Designing a nanobody against a DUF1127 domain-containing protein

The target is a DUF1127 domain-containing protein from Roseobacteraceae, possibly a single domain of it: MAHALSNTSIGFGPNSSVSKLVTAFKTARARRAIFAQTYSELASLNDRELADIGVARSNIRAIAKKHAESAL

The starting binder is a nanobody (VHH) of 122 residues: QVQLQESGGGLVQAGGSLRLSCAAAGRTDAISRVGWFRQAPGKEREFVGTMFLSTGLMYYADSVKGRFIISRDNAKNTVYLQMNSLKPEDTAVYYCAAVIRRPGSSDSERYWGQGTQVTVSS

The predicted pose of the binder on its target:
């Protein structure tokens, strides 16, 4: 599919369609990494530590997701 | 092993702002999170907010969410609590707490400051 790749190369440069896709991909990867790190840290807390900060264990995933979305 | 000192408390009118500081000394490299708690007269100590130092996650009690912001200055080993839109019900002694994990244990160790008084007049 050389012609399809050739067509996608039209937008080379800052703010090109290709540059925007690469930036979006890198941002998504960074958010996944922040999510994984945040989830792991919260999941490592025992029930007493979670109660101290008013976090239900069932809410850990949602909290980590919100943090990852807002951190970048 | 970790010593904490709060500062910045005082008297402020409702709607005003204050910034509290929590300066840490000792084994500050072992701290995993710093939390803020408060205790009003005749009430139990309640959670205000916490910052997890490795992830930058900040988590707040619903009663202060959107009004209080935790921040830090790593060069000074200091964590701050910016308190905006203060209400009379925010009147309390504010404490910071640092948590470190004990080597070889799932339990954590918590160290408390001496507290700083915040009084919000109507």
């Amino acid at each position: 599919m050389a012609h399809a790749l050739s067509n996608t190369s039209i937008g080379f440069g800052p703010n090109s369609s290709v540059s925007k896709l690469v930036t979006a991909f890198k941002t998504a990867r960074a958010r996944r990494a922040i999510f994984a790190q945040t989830y792991s840290e919260l999941a490592s807390l025992n029930d007493r530590e979670l109660a101290d900060i008013g976090v239900a264990r069932s809410n850990i995933r949602a909290i980590a997701k919100k943090h990852a979305e807002s951190a970048l | 092993q970790v010593q904490l000192q709060e500062s910045g408390g005082g008297l402020v009118q409702a709607g005003g702002s204050l910034r509290l500081s929590c300066a840490a000394a000792g084994r500050t490299d072992a701290i995993s999170r710093v939390g803020w708690f408060r205790q009003a007269p005749g009430k139990e100590r309640e959670f205000v907010g916490t910052m997890f130092l490795s992830t930058g996650l900040m988590y707040y009690a619903d009663s202060v969410k959107g009004r209080f912001i935790i921040s830090r200055d790593n060069a000074k080993n200091t964590v701050y609590l910016q308190m905006n839109s203060l209400k009379p019900e925010d009147t309390a002694v504010y404490y910071c707490a640092a948590v470190i994990r004990r080597p070889g244990s799932s339990d954590s160790e918590r160290y408390w400051g001496q507290g700083t008084q915040v009084t919000v007049s109507s």

Residues are numbered sequentially along each chain, without an antibody numbering scheme. All structures and changes in binding described here are computed by a model that assesses predicted interfaces, and none is measured.

The site is mostly helical. Target residues L42, L45, I53, V55 and I63 form a nonpolar patch, with Q37, T38 and H67 nearby. The starting binder covers this surface with F52, T55, L57 and Y59 from CDR2, together with framework residue F47. The site also has three acidic residues. Target E41 accepts hydrogen bonds from binder S54 and T55, target E49 meets binder R33, R101 and S108, and target D52 pairs with binder R110. Each variant below is made from the running best and compared with it, beginning with the starting design. Substitutions always refer to the binder.

1. G56I alters a CDR2 glycine that only grazes target H67. Here is what the substitution is predicted to do: it leaves affinity about unchanged. The isoleucine also just brushes H67, while binder F47 picks up target D52 and binder T55 picks up target T38. A larger nonpolar side chain helps mainly when it has a surface to cover, and this position seems to offer little. The starting design remains the running best.

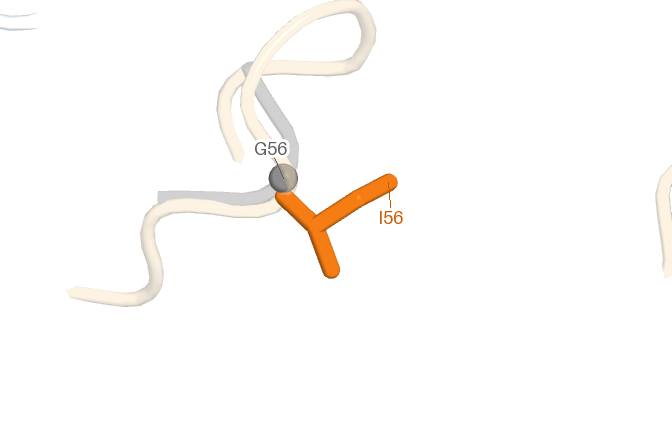
G56I is shown with the old residue in gray and the new side chain in orange; target residues are blue in these close-ups, though none is near enough to be drawn here. The close-ups each come from a single predicted structure, whose polar contacts are dashed; the discussion ignores those that don't recur across predictions.

2. L57F+S106T changes a CDR2 leucine that lies against target T38, L42, I63 and H67, and a CDR3 serine with no lasting target contact. Following these substitutions, the binder is expected to bind about as strongly as before. F57 keeps T38, L42 and H67 but loses I63, and binder T55 loses its backbone hydrogen bond to H67. T106 stays off the target. The ring appears to fit without a net benefit in this setting, and neither substitution is kept.

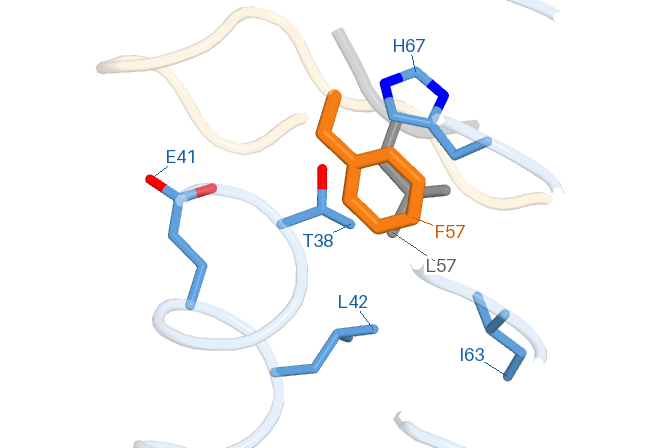
L57F is shown with target T38, E41, L42, I63 and H67.

3. T50W+F52Y alters two CDR2 residues: T50, which lightly touches target I53, and F52, which nestles among target E41, L42, L45 and I53. In this variant, the binder's predicted hold on the target is far weaker. The model finds no reliable placement, so there are no new contacts to read. Tryptophan may crowd the interface, or the tyrosine hydroxyl may be buried without a partner. The variant is discarded.

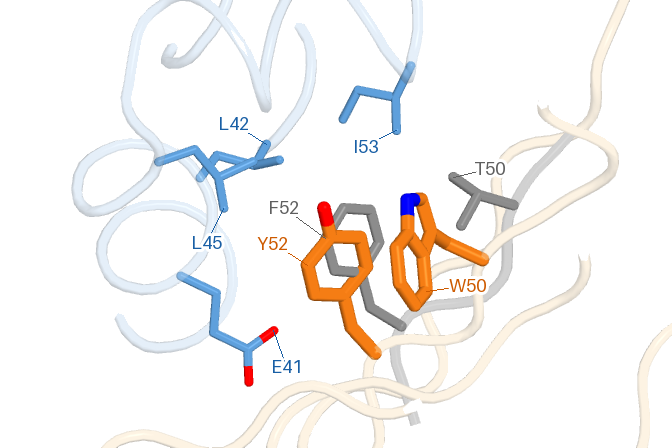
F52Y and T50W are shown with target E41, L42, L45 and I53.

4. R33L+T55H+R110Y replaces the CDR1 arginine paired with target E49 and the CDR3 arginine paired with target D52. It also replaces T55, which touches target Q37 and hydrogen-bonds to E41 and, through the backbone, to H67. Within the binder, these changes greatly decrease the computed affinity. The binding arrangement becomes uncertain. Removing two positive charges that face acidic residues is a plausible cause, although the bulkier histidine could contribute. None is retained.

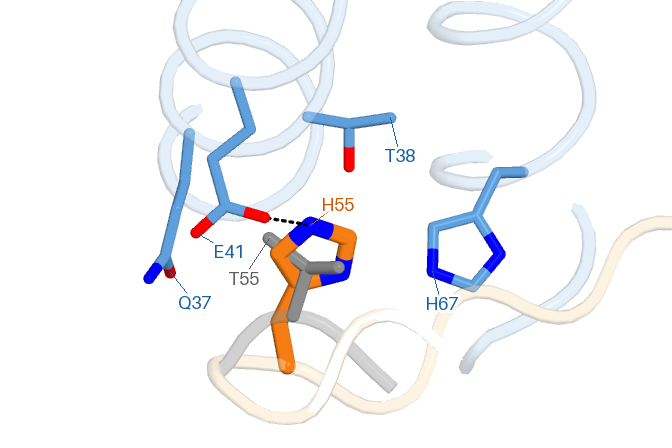
T55H is shown with target Q37, T38, E41 and H67.

5. F52L+T55E+R101Y changes F52 on the nonpolar patch, T55 beside target E41, and R101, which hydrogen-bonds to target S44 and forms a salt bridge with E49. Here is the prediction for this combination: it lowers affinity sharply. No dependable complex emerges. Leucine covers less surface than phenylalanine, glutamate may repel E41, and tyrosine cannot form a salt bridge. Any of these could matter, and the running best stands.

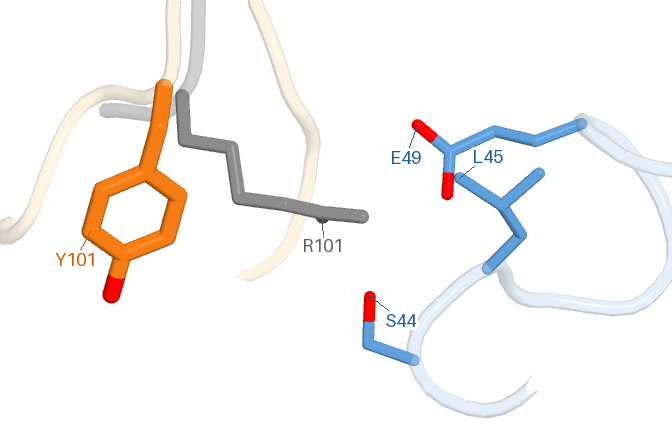
R101Y is shown with target S44, L45 and E49, with the variant laid onto the earlier design's pose.

6. F52Y+R101F adds a hydroxyl to the ring beside target L42 and L45, and replaces the arginine that reaches target S44 and E49. Following this pair, the binder is predicted to bind much more weakly. Its position on the target is again unresolved. The pair puts a polar group in a nonpolar setting and a nonpolar ring in a charged one, so both are plausible mismatches. Neither is carried forward.

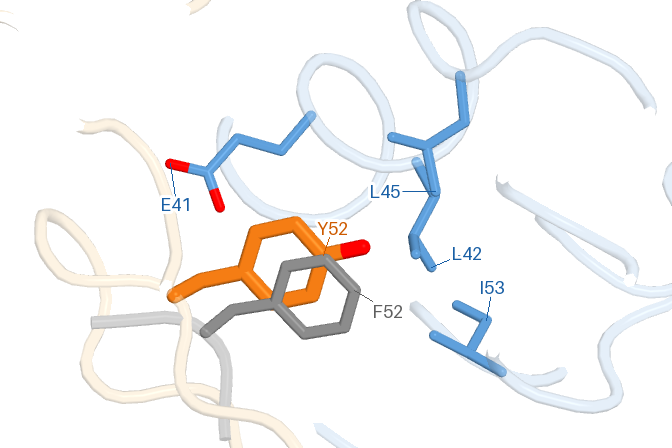
F52Y is shown with target E41, L42, L45 and I53.

7. T50S+F52Y trims a methyl group from the residue grazing target I53 and again changes the phenylalanine on the nonpolar patch. In this variant, the modelled hold on the target is far weaker. The model cannot settle on a complex, and the variant is dropped. F52Y has now fared badly with a large neighbor at 50, a small one, and the original threonine. Poor tolerance of the hydroxyl is the simplest inference, though F52Y is never tested alone.

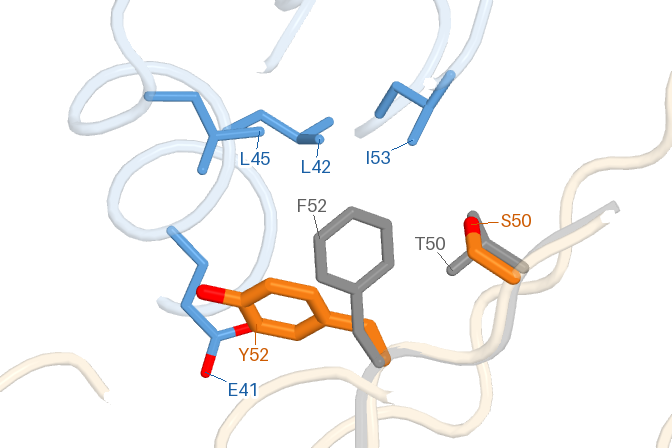
F52Y and T50S are shown with target E41, L42, L45 and I53.

8. Y59D replaces the CDR2 tyrosine that rests on target V55 and I63. Within the binder, this change decreases predicted affinity. D59 only skims target I53 and V55. New contacts from binder F47, S54 and T55 to target D52, Q37 and T38, respectively, do not compensate. This single substitution suggests that the nonpolar surface suits a broad ring better than a short, charged side chain, which is costly to strip of water. Y59 stays.

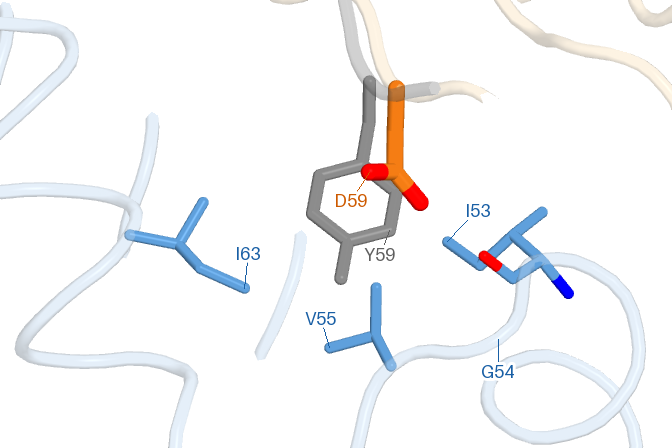
Y59D is shown with target I53, G54, V55 and I63.

9. S106T, this time alone, adds a methyl group to a CDR3 serine that makes no persistent contact with the target. Here is what it does in the model: it keeps affinity about the same. T106 makes no persistent contact either, as one might expect of a conservative change away from the binding surface. The running best is still the starting design.

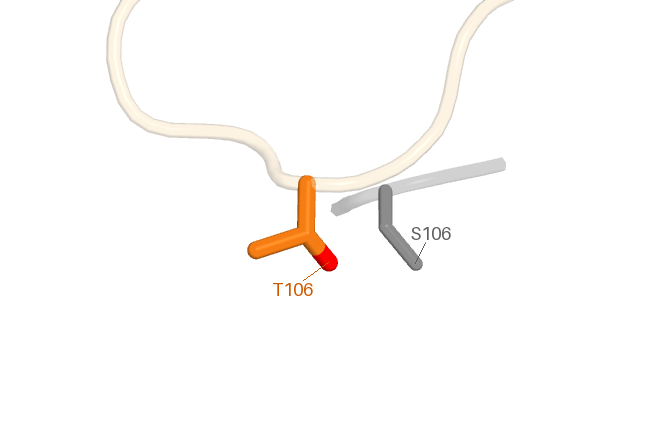
S106T is shown, with no target residue near enough to be drawn.

10. S54R replaces the CDR2 serine that hydrogen-bonds to target E41. Following the substitution, the binder is expected to bind about as strongly as before. R54 forms a salt bridge with E41. One favorable polar interaction has replaced another, which may explain why the added charge brings no clear gain. The substitution is not adopted here.

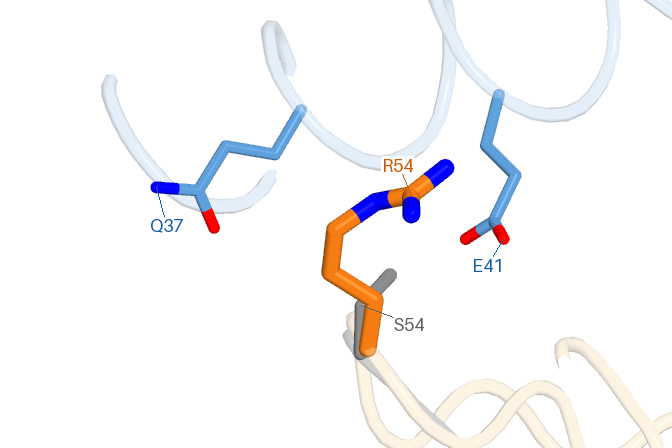
S54R is shown with target Q37 and E41.

11. R33K+L57F changes the arginine paired with target E49 and the leucine lying against target T38, L42, I63 and H67. In this variant, the predicted hold on the target is weaker. K33 keeps the salt bridge and touches target L45, but F57 now lies against Q37, T38 and E41. Binder F52 loses target L42, S54 loses its bond to E41, and T55 loses Q37, while binder F37 and Y59 gain target D52 and I53, respectively. The binder seems to have shifted into a poorer fit. L57F was tolerated in variant 2, so suspicion falls on the lysine or the combination. Both are set aside.

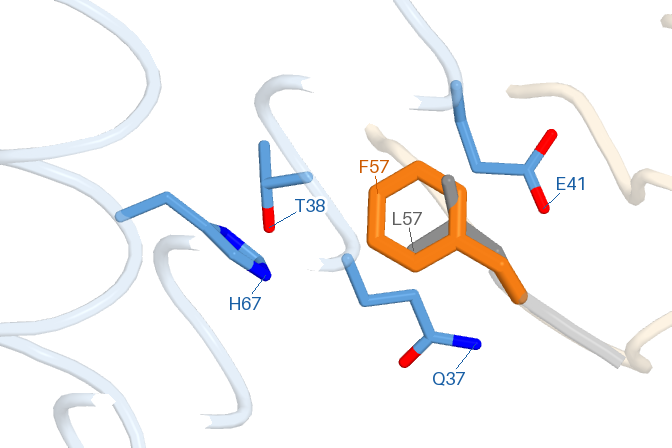
L57F is shown with target Q37, T38, E41 and H67, with the old binder laid onto the new pose.

12. T55I+S106T+D107I changes the threonine that meets target Q37, E41 and H67, along with two CDR3 residues that have no regular target contact. Within the binder, these changes increase computed affinity. I55 gives up the hydrogen bond to E41 but lies against Q37, T38 and E41, and it keeps the backbone bond to H67. Binder T50 now rests on target I53, while T106 and I107 remain clear of the target. Isoleucine may gain by covering the carbon-rich parts of polar side chains, and losing D107 may ease repulsion from an acidic site. Their contributions cannot be separated. This variant becomes the running best, with all three substitutions.

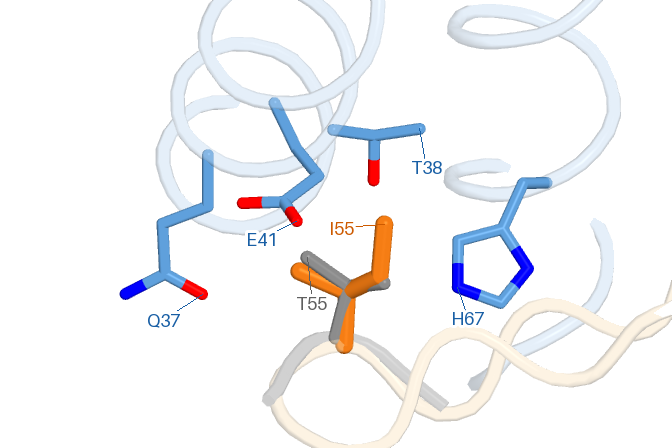
T55I is shown with target Q37, T38, E41 and H67.

13. S54R is now made on the new running best, where S54 only grazes target E41. Here is its predicted effect: it raises affinity. R54 forms a salt bridge with E41, just as in variant 10. The likely difference is that E41 has lost its hydrogen bonds from binder positions 54 and 55, so arginine now supplies a missing partner. The value of a substitution can depend on its neighbors. S54R joins the running best.

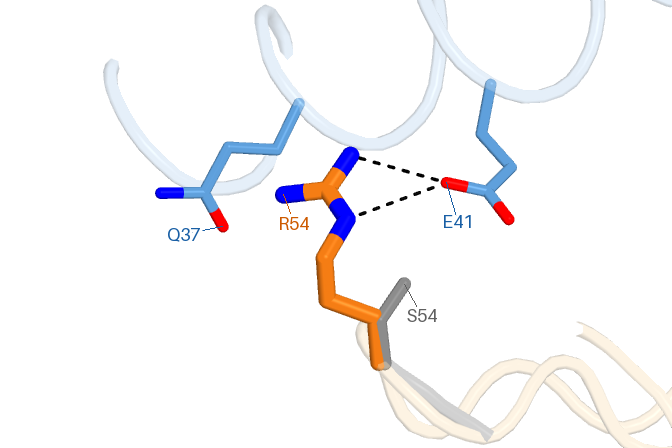
S54R is shown with target Q37 and E41.

14. R33E+L57K reverses the charge facing target E49 and replaces the leucine that currently touches target L42, I63 and H67. Following this pair, the binder is predicted to bind about as strongly as before. E33 merely brushes target L45, and K57 keeps only H67. Binder F52 and I55 lose contact with target E41, and binder Y59 trades target I63 for I53. Binder R110 now forms a salt bridge with E49, which may make up for R33, but the contacts do not fully explain why so many losses are tolerated. The running best is unchanged.

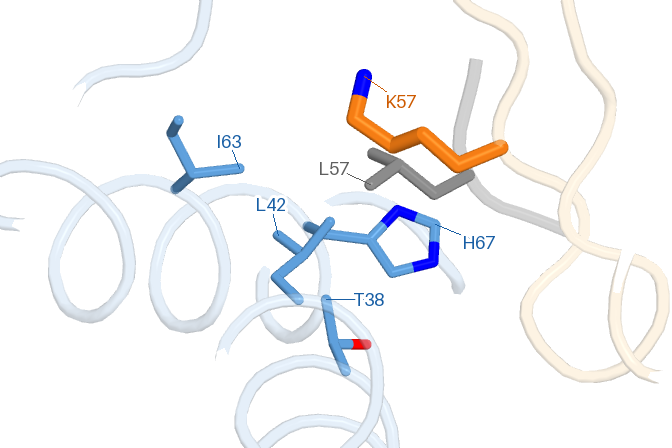
L57K is shown with target T38, L42, I63 and H67.

15. F52W+L57G enlarges the ring among target E41, L42, L45 and I53, and removes the side chain touching target L42, I63 and H67. In this variant, the expected hold on the target is far weaker. No trustworthy arrangement is found. Tryptophan may be too large for the space, while glycine gives up nonpolar coverage and may loosen the loop. The pair is rejected.

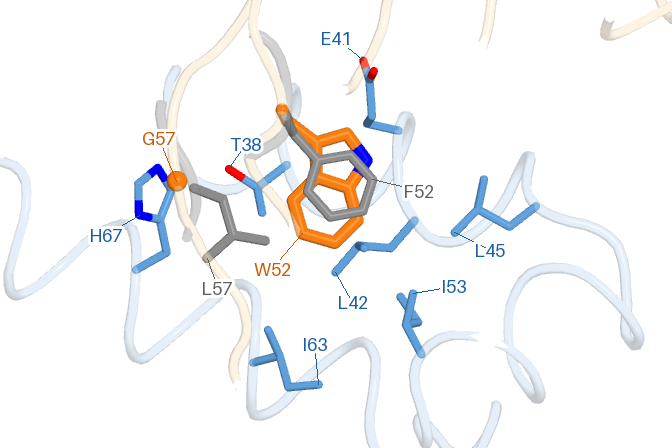
F52W and L57G are shown with target T38, E41, L42, L45, I53, I63 and H67, with the variant laid onto the earlier design's pose.

16. R54G+R101Y replaces the arginines that form salt bridges with target E41 and E49, respectively. Within the binder, these changes greatly decrease predicted affinity. G54 makes only glancing contact with target Q37, and Y101 offers E49 a neutral hydrogen bond. Losing charge pairing at both glutamates probably accounts for much of the drop, though the share of each is unknown. Both arginines stay.

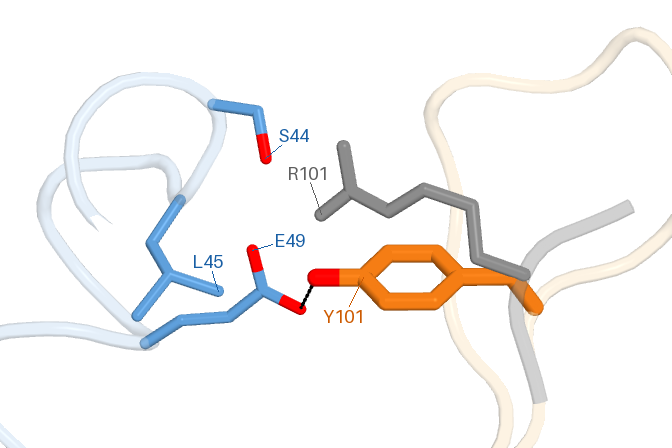
R101Y is shown with target S44, L45 and E49.

17. Y59W+R101N changes the tyrosine on target V55 and I63 and the arginine paired with target E49. Here is what the pair is computed to do: it leaves affinity roughly unchanged. W59 keeps V55 and I63, extends onto target I53 and hydrogen-bonds to its backbone, while N101 has no sustained target contact. A gain at 59 may offset a loss at 101, or the R101 salt bridge may be dispensable while binder R33 is available to E49. Neither substitution is taken up.

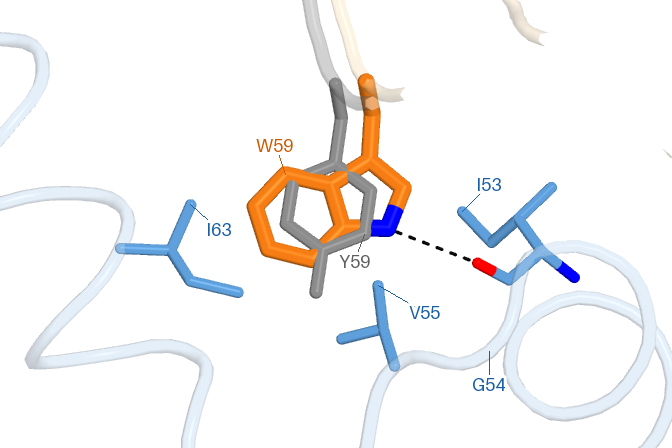
Y59W is shown with target I53, G54, V55 and I63.

18. L57F+M58P changes the leucine against target L42, I63 and H67 and the neighboring methionine, which has no stable target contact. Following this pair, the binder is predicted to bind more strongly. F57 lies against T38, L42 and H67, and P58 stays off the target. Binder F52 loses target I53, binder I55 loses its backbone bond to H67, and binder K65 comes close to the like-charged target K66. These contacts do not readily explain the gain. Since L57F brought no benefit earlier, proline may be shaping the backbone to suit the ring, or the substitutions already adopted may matter. The pair enters the running best.

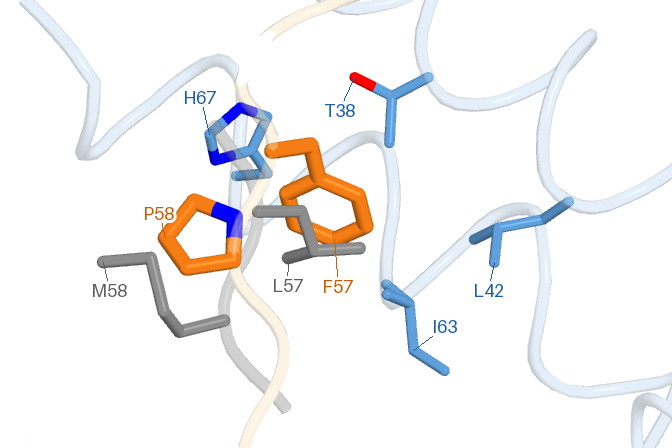
L57F and M58P are shown with target T38, L42, I63 and H67.

19. R54S+F57L+I107D restores the starting residues at three positions: R54, paired with target E41; F57, against target T38, L42 and H67; and I107, which has no consistent target contact. In this variant, the modelled hold on the target is far weaker. S54 hydrogen-bonds to E41, L57 keeps only L42 and H67, and D107 grazes target N46. Binder F52 regains target I53, I55 recovers its backbone bond to H67, and binder K65 moves away from target K66, yet these do not compensate. The lost salt bridge, reduced coverage and restored negative charge could all contribute. The reversions are not kept.

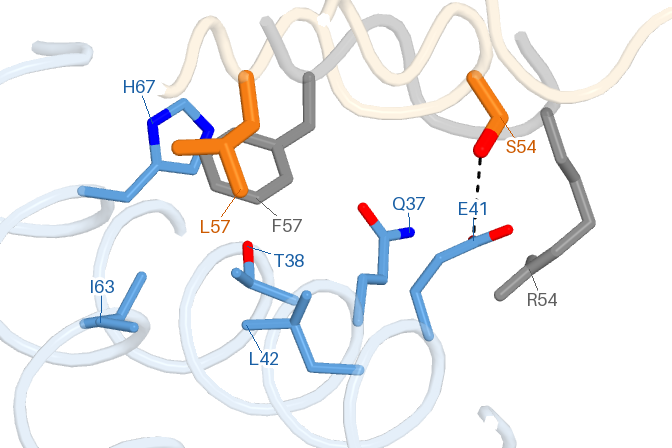
F57L and R54S are shown with target Q37, T38, E41, L42, I63 and H67.

The best design overall is variant 18, which carries S54R+T55I+L57F+M58P+S106T+D107I. Its interface is modelled with confidence, and it is predicted to bind far more strongly than the starting design. Its sequence is: QVQLQESGGGLVQAGGSLRLSCAAAGRTDAISRVGWFRQAPGKEREFVGTMFLRIGFPYYADSVKGRFIISRDNAKNTVYLQMNSLKPEDTAVYYCAAVIRRPGSTISERYWGQGTQVTVSS

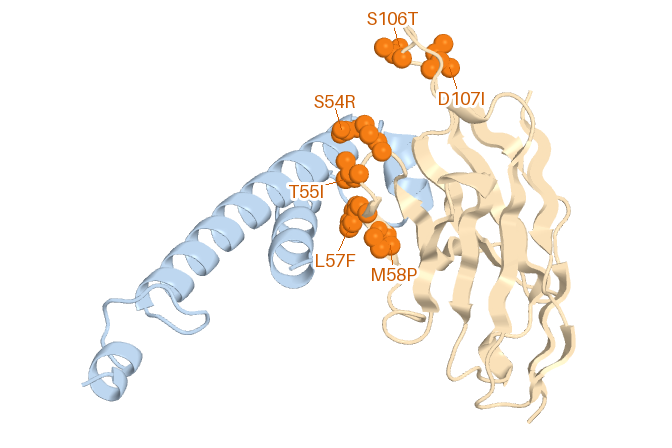
The whole final complex is shown with the target in pale blue, the binder in pale orange, and the side chains that differ from the start as orange spheres.

For this target, the predictions favor a nonpolar binder surface, built mainly from CDR2, with positive charges around it. Binder position 52 favors phenylalanine against target L42 and L45: every variant that replaces it fares far worse, although each carries other substitutions too. Position 59 suits a large aromatic residue over target V55 and I63, and framework F47 covers target I53. Isoleucine at 55 and phenylalanine at 57 extend the coverage toward target Q37, T38 and H67, with F57 favored only in the design that also has P58. The support for P58 and I107 likewise comes from combinations, and T106 alone makes no clear difference.

Around that surface, the predictions favor partners for the target's acidic residues: binder R54 for E41 once I55 is present, R33 and S108 for E49, and R110 for D52. The R33 or R101 salt bridge can be lost with little predicted cost when other contacts may compensate. The modelled outcomes argue against removing several of these arginines together, placing aspartate at 59 or replacing F52, and they give reason for caution with aromatic residues at 101.